# Side-chain swaps in a minibinder against a Nectriaceae hydrolase

Target, L-2-amino-thiazoline-4-carboxylic acid hydrolase from Nectriaceae: MEEEAIKIMKELGDTKSSISRTVNYEFMAYMVAPYRVLKASGTSLPQIRRLLEDSLQRTLAWTSQLVREQLDSTPDAFKSLVQESKEKEQNFYVEPDFKLRRARDEPDSYRLEVHKCWYMDTLQRLDAREIGPSFCSFDRSWYDPIDPDRHGVKFTRPSTIAEGADRCRFNIDRVKKH

Starting 70-residue minibinder: MSTSRRQYKKLARKLFEKAEDKGSPADERQLEIFEFAENFLDALIENEDISDEVIERMIRVFLRRLRRRQ

Predicted starting complex, target first:
């Protein structure tokens, strides 16, 4: 059992990265280790993914509430979401770990593409690629709180690398409030 | 819920309460990671399809990680 954590750290090949990378590796370890234990016990992939996703959503419920409060309080939720995306693109999702493209950046429409994702690359190296969609459900914490009628903004994600596409596509659109 | 599963739930609760008390408020991601681990164990314990042996193994995995952060 002690060997499992050490094994994951060796497989990642990084013991002294930046603080941001260190926290990312620890998060991956806390998702991959349960996956390995459950898979070795014969637990089905759908059940493993359900357990991971339910636990992640439960954990992020308070974060989702904070996002909802921000959306409720801003005069322009579309602009707020795009600004937060751009800040994360600049400060967190940086090369060489991530490769991004702003395919559209207009007053009523924002299109962000992710061409390289460190999380999916890391799951592949850990032989845990099949839980990639469960990991991507982390993003529900910020998009589930969006109510198009209330906030005047709509989010869609028609494709992800985790589900086999060549890029993730993040779409934010201004829509009419009701 | 079986007697063993109630004991697992009490143990998990005590372990993560200790870790949360010692955690720094400045590391919100670390607190989320610990909360995820606790929520995962709760879901496992409540699932009748998961054997006690798997639950015990999972508890030991998370316990080792918590102890190393001391």
């Amino acid at each position: 059992m002690e060997e499992e954590a050490i094994k994951i750290m060796k497989e990642l090949g990084d013991t002294k990265s930046s603080i941001s990378r260190t926290v990312n590796y620890e998060f991956m370890a806390y998702m991959v280790a349960p996956y390995r234990v459950l898979k070795a016990s014969g637990t089905s992939l759908p059940q493993i993914r359900r357990l991971l996703e339910d636990s992640l959503q439960r954990t992020l419920a308070w974060t989702s509430q904070l996002v909802r409060e921000q959306l409720d309080s801003t005069p322009d939720a579309f602009k707020s979401l795009v600004q937060e995306s751009k800040e994360k693109e600049q400060n967190f999702y940086v090369e060489p770990d991530f490769k991004l493209r702003r395919a559209r950046d207009e007053p009523d429409s924002y299109r962000l593409e992710v061409h390289k994702c460190w999380y999916m690359d890391t799951l592949q190296r850990l032989d845990a690629r099949e839980i990639g969609p469960s990991f991507c459900s982390f993003d529900r914490s910020w998009y589930d709180p969006i109510d198009p009628d209330r906030h005047g903004v709509k989010f869609t994600r028609p494709s992800t690398i985790a589900e086999g596409a060549d890029r993730c596509r993040f779409n934010i659109d201004r829509v009419k409030k009701h | 819920m079986s007697t063993s599963r109630r004991q697992y739930k009490k143990l998990a609760r005590k372990l993560f309460e200790k870790a949360e008390d010692k955690g720094s408020p400045a590391d919100e991601r670390q607190l989320e990671i610990f909360e995820f681990a606790e929520n995962f164990l709760d879901a496992l314990i409540e699932n009748e399809d998961i054997s006690d042996e798997v639950i015990e193994r999972m508890i030991r995995v998370f316990l080792r990680r918590l102890r190393r952060r001391q």

The site was a helical surface with a hydrophobic centre, including target Phe27, Tyr30, Pro34, Leu38 and Leu51, bordered by polar residues such as Glu2, Glu26, Arg58 and Thr59. The binder covered it with helices 2 and 3. All structures and effects were computed predictions, and nothing was measured in a laboratory.

## 1. Asp49Lys/Met58Phe

Asp49Lys/Met58Phe sharply decreased predicted affinity relative to the starting baseline, leaving no reliable pose. Binder Met58 had rested on target Pro34, Val37 and Leu38, whereas loop residue Asp49 only grazed target Gln47. A rigid ring may have fitted poorly where flexible methionine could adapt.

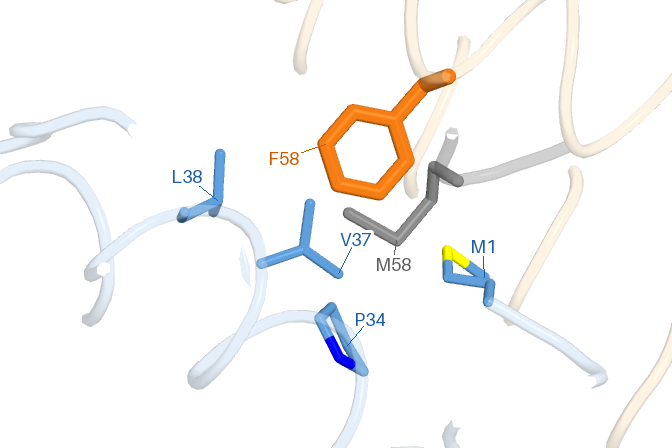
Met58Phe is shown with the old side chain gray, the new one orange, and target Met1, Pro34, Val37 and Leu38 blue. Each close-up shows one of several predicted models, with close polar atoms joined by dashes; the description keeps to bonds found in a majority of the models.

## 2. Phe40Gly/Arg65Lys/Leu66Gly

Computed binding went down steeply with Phe40Gly/Arg65Lys/Leu66Gly, and the binder could not be placed with confidence. Its Phe40 had covered target Pro34, Leu38, Leu51, Leu52 and Ser55, and its Arg65 had met target Tyr30. The glycines probably removed hydrophobic surface and destabilized both binding helices.

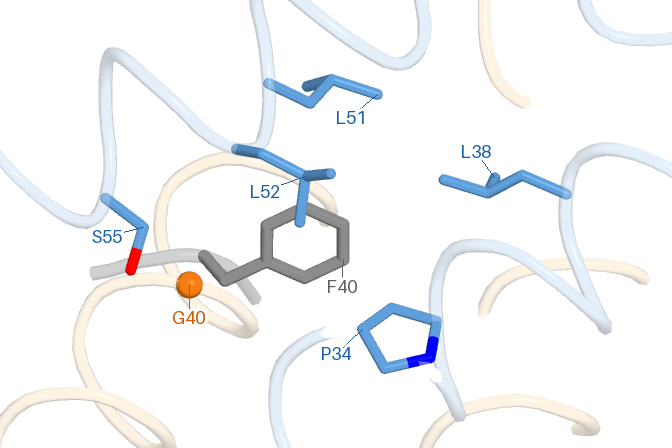
Phe40Gly is shown beside target Pro34, Leu38, Leu51, Leu52 and Ser55.

## 3. Glu35Asp/Phe40Leu

Glu35Asp/Phe40Leu greatly increased predicted affinity and became the baseline. Binder Leu40 kept target Pro34, Leu51 and Ser55 while releasing Leu38 and Leu52. Binder Asp35 settled against target Thr59, which glutamate had only brushed. The smaller side chains may have seated helix 2 better, although their contributions were not separated.

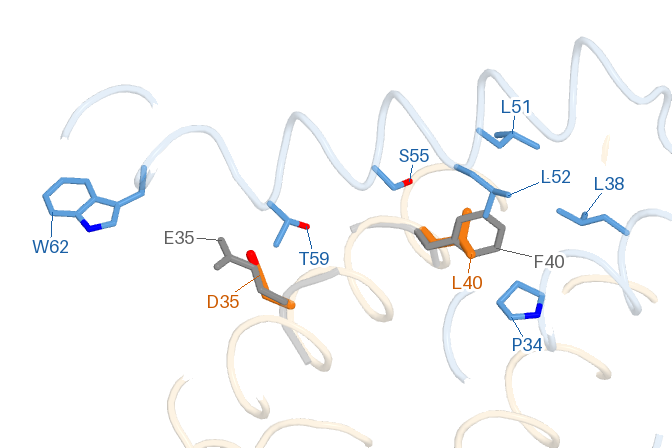
Phe40Leu and Glu35Asp appear with target Pro34, Leu51, Ser55, Thr59 and Trp62.

## 4. Ala37Ser/Leu40His/Arg65Trp

With Ala37Ser/Leu40His/Arg65Trp, the modelled interaction became much weaker and its geometry uncertain. Binder Ala37 had faced target Tyr30, and binder Leu40 the patch around target Pro34 and Leu51, so polar replacements plausibly suited neither. Tryptophan also could not preserve the salt bridge from binder Arg65 to target Glu26.

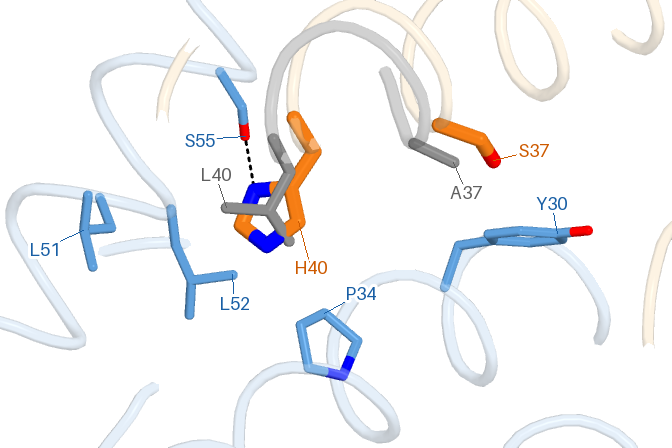
Leu40His and Ala37Ser appear with target Tyr30, Pro34 and Leu51.

## 5. Asp35Leu/Phe62Arg

Asp35Leu/Phe62Arg was predicted to diminish binding severely, and no dependable complex emerged. Binder Phe62 had lain against target Tyr30 and Pro34, where burying a charged arginine would probably be costly. Replacing binder Asp35 beside target Thr59 may also have mattered.

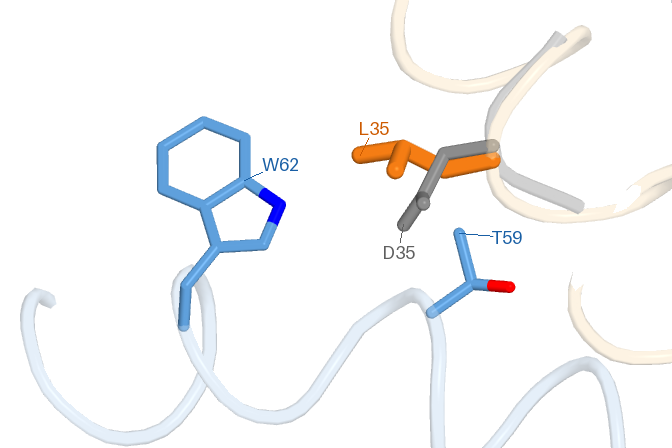
Asp35Leu is shown near target Thr59 and Trp62.

## 6. Asn39Gln/Asp49Tyr/Met58Tyr

For Asn39Gln/Asp49Tyr/Met58Tyr, predicted affinity decreased greatly and the pose was unresolved. Binder Asn39 had touched target Ser55 and Arg58 and hydrogen-bonded to Thr59, a geometry the longer glutamine might miss. An aromatic at binder position 58 was again suspect, though again accompanied by a swap at 49.

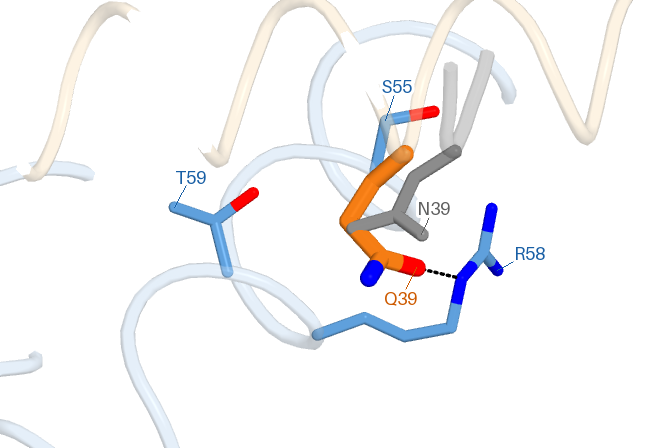
Asn39Gln is drawn with target Ser55, Arg58 and Thr59.

## 7. Gln30Ile/Leu44Val

Computed binding went up with Gln30Ile/Leu44Val, and both swaps were carried forward. Binder Gln30 had scarcely reached target Glu26, whereas isoleucine lay against both Val23 and Glu26, suggesting useful added nonpolar contact. Binder position 44 shifted from target Leu51 to Leu38. Elsewhere, binder Phe36, Leu40 and Val54 gained contact with target Tyr30, Leu52 and Ser41, respectively.

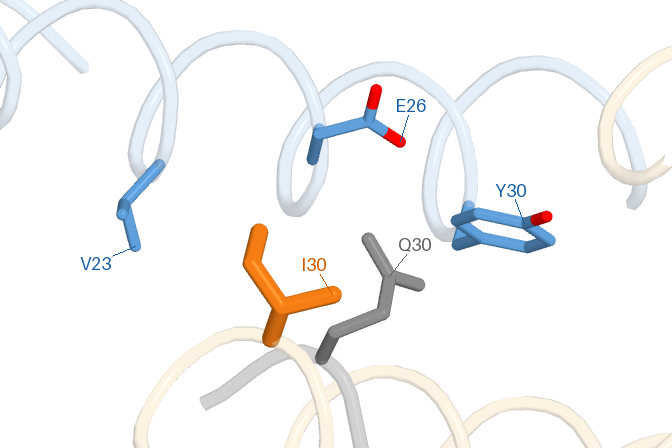
Gln30Ile is shown beside target Val23, Glu26 and Tyr30.

## 8. Val54Thr/Arg68Leu

Val54Thr/Arg68Leu left predicted affinity essentially unchanged, so the baseline stood. Binder Thr54, similar in shape to valine, still met target Ser41. Binder position 68 lost target Ile6, while binder Glu32 gained a hydrogen bond to target Trp62. These changes may have been minor or offsetting.

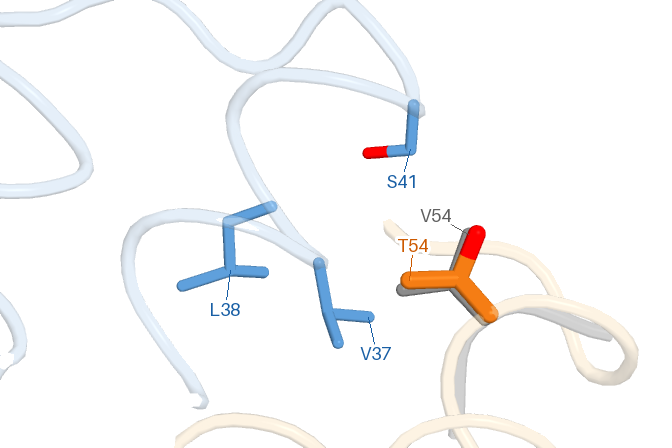
Val54Thr appears with target Val37, Leu38 and Ser41.

## 9. Val61Ile/Arg65Phe

The modelled interaction held steady with Val61Ile/Arg65Phe, which was not retained. Binder Phe65 gave up the salt bridge to target Glu26 but added Ala5 and Ala33 to contacts with Met9, Ala29 and Tyr30. Nonpolar packing apparently could substitute for the charge pair. Binder Ile61, like valine, made only glancing contacts.

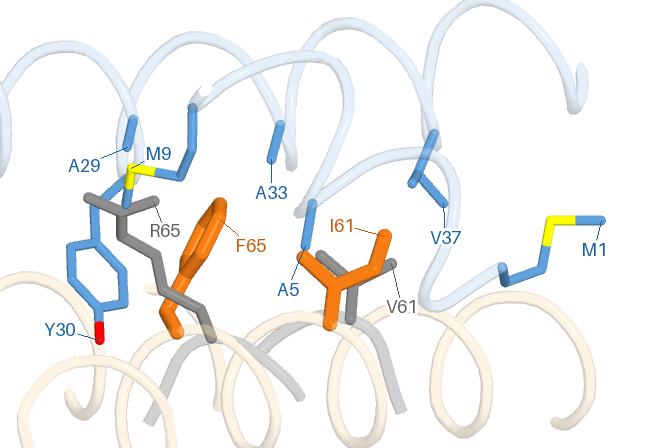
Arg65Phe and Val61Ile appear with target Ala5, Met9, Ala29, Tyr30 and Ala33.

## 10. Phe36Leu/Val54Lys

Phe36Leu/Val54Lys sent computed binding far down, with no trustworthy placement. Binder Phe36 had spanned target Phe27, Tyr30, Met31, Ser55, Leu56 and Thr59, a pocket that leucine probably underfilled. Binder Lys54 also introduced length and charge where valine had met target Ser41.

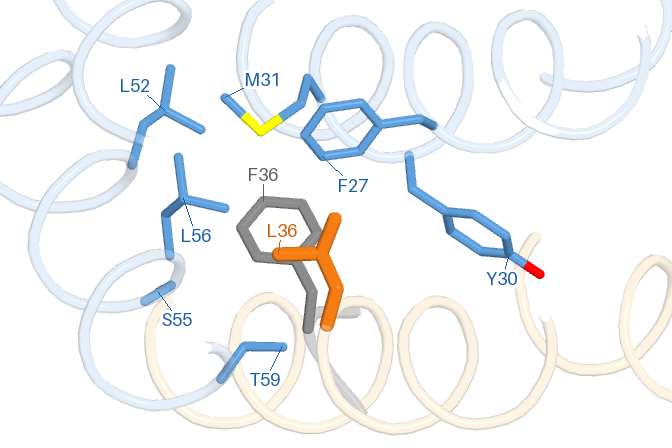
Phe36Leu is shown among target Phe27, Tyr30, Met31, Leu56 and Thr59.

## 11. Ile33Trp/Leu40Phe

Ile33Trp/Leu40Phe made the modelled interaction much weaker. Binder Trp33 kept the same target neighbours, Val23, Glu26, Phe27 and Tyr30, and binder Phe40 added target Leu38 and a backbone hydrogen bond to Ser55. Those contacts did not explain the decline. However, binder Ile30 and Arg69 lost target Glu26, and binder Asp35 lost target Thr59, suggesting that the larger rings disturbed the overall fit.

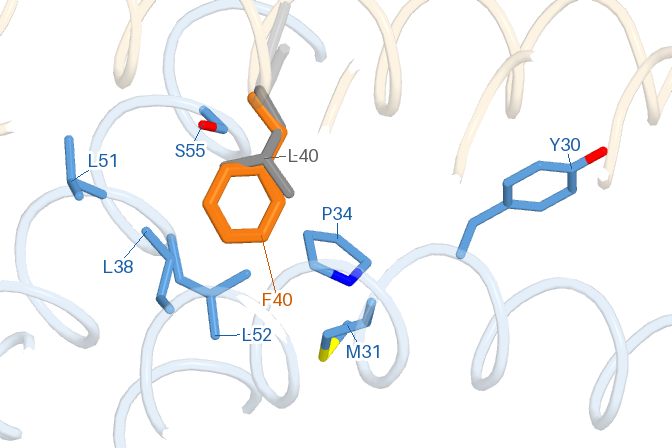
Leu40Phe is drawn with target Pro34, Leu38, Leu51, Leu52 and Ser55.

## 12. Phe36Trp/Asn39Asp/Phe62Tyr

Predicted affinity decreased with Phe36Trp/Asn39Asp/Phe62Tyr. Each new binder residue nevertheless added polar bonding: Trp36 to target Ser55, Asp39 through a salt bridge to target Arg58, and Tyr62 to the backbone of target Tyr30. These bonds may not have repaid the cost of stripping water from polar groups. Binder Asp35 and Ala37 also lost target Thr59 and Tyr30, respectively.

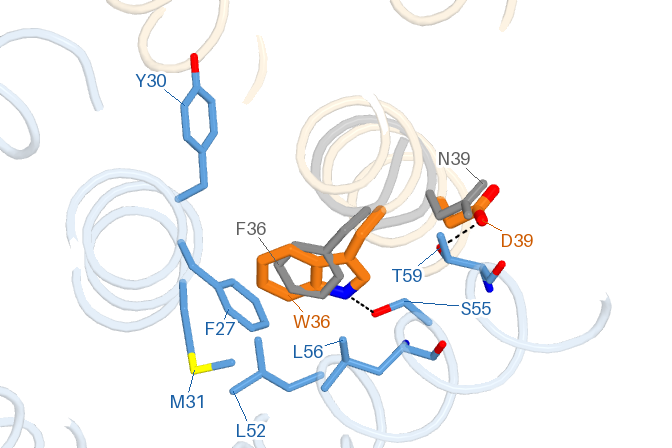
Phe36Trp and Asn39Asp appear with target Phe27, Met31, Ser55 and Thr59.

## 13. Ala43Leu/Ile59Leu/Arg65Leu

Ala43Leu/Ile59Leu/Arg65Leu was predicted to boost binding and became the baseline. Where alanine had hardly reached the surface, binder Leu43 lay against target Asp54, Ser55 and Arg58. Binder Leu65 lost target Met9 and the Glu26 salt bridge but kept Ala29 and Tyr30 and added Ala5. Binder position 59 made no lasting contact before or after, so packing at 43 and 65 was the likelier cause.

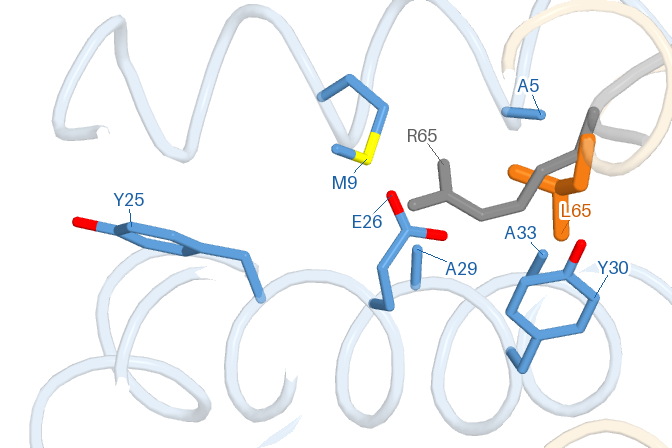
Arg65Leu is shown beside target Ala5, Met9, Glu26, Ala29 and Tyr30.

## 14. Pro25Gly/Arg29Glu/Ile50Tyr

With Pro25Gly/Arg29Glu/Ile50Tyr, computed binding stayed about level and the baseline was kept. Binder position 25 remained off the interface, and position 29 met target Val23 with either charge. Binder Tyr50 engaged target Leu38 and Leu51 more fully than isoleucine and hydrogen-bonded to Thr43 and Gln47. Why these loop contacts brought no net benefit was unclear.

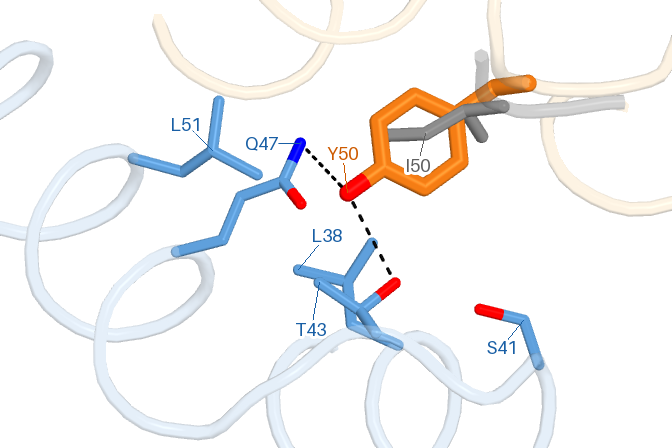
Ile50Tyr appears with target Leu38, Thr43, Gln47 and Leu51.

## 15. Asp27Pro/Met58Leu/Arg64Glu

Asp27Pro/Met58Leu/Arg64Glu weakened the modelled interaction. Binder Leu58 kept target Pro34 and Val37 but no longer reached Leu38. Binder Arg64 had contacted target Glu2 and Ile6, whereas glutamate sat near the like-charged target Glu3. Shorter reach and repulsion were both plausible causes, while binder position 27 had little contact to lose.

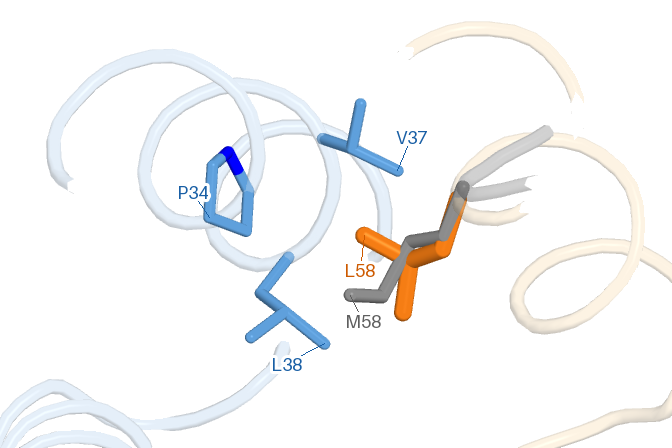
Met58Leu is drawn with target Pro34, Val37 and Leu38.

## The resulting design and the target's preferences

Variant 13 was the best overall, with predicted affinity far above that of the start. It carried Gln30Ile/Glu35Asp/Phe40Leu/Ala43Leu/Leu44Val/Ile59Leu/Arg65Leu.

Final sequence: MSTSRRQYKKLARKLFEKAEDKGSPADERILEIFDFAENLLDLVIENEDISDEVIERMLRVFLRLLRRRQ

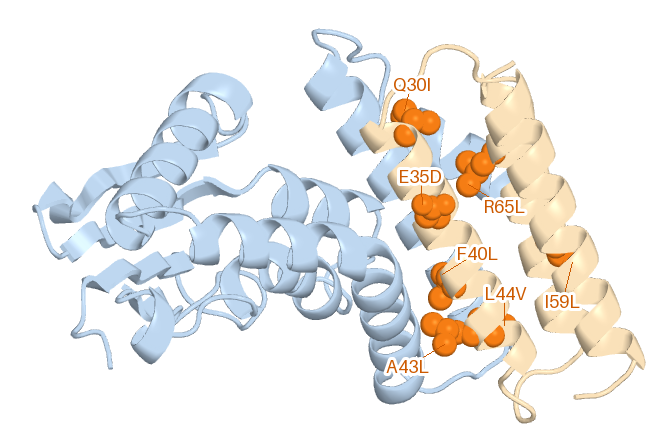
The final complex is shown with the target pale blue, the binder pale orange, and side chains differing from the start as orange spheres.

Because swaps always came in groups, the preferences at individual positions remained inferences. On binder helix 2, the predictions favored Phe36 in the pocket around target Phe27, Met31 and Leu56, flanked by aliphatic Ile30, Ile33, Leu40, Leu43 and Val44. They also favored keeping a small Ala37 against target Tyr30 and a neutral Asn39 bonded to target Thr59. On helix 3, they favored flexible Met58 reaching target Leu38, Phe62 over target Tyr30 and Pro34, and positive Arg64 near the target's acidic N-terminus. Binder position 65 accepted leucine or phenylalanine in place of arginine.

The predictions disfavored variants that placed glycine or polar groups against the hydrophobic centre, enlarged binder positions 33 and 40 to aromatics, replaced Phe36 or Met58, or made position 64 acidic. Overall, they favored well-fitted nonpolar side chains over extra bulk or additional hydrogen bonds.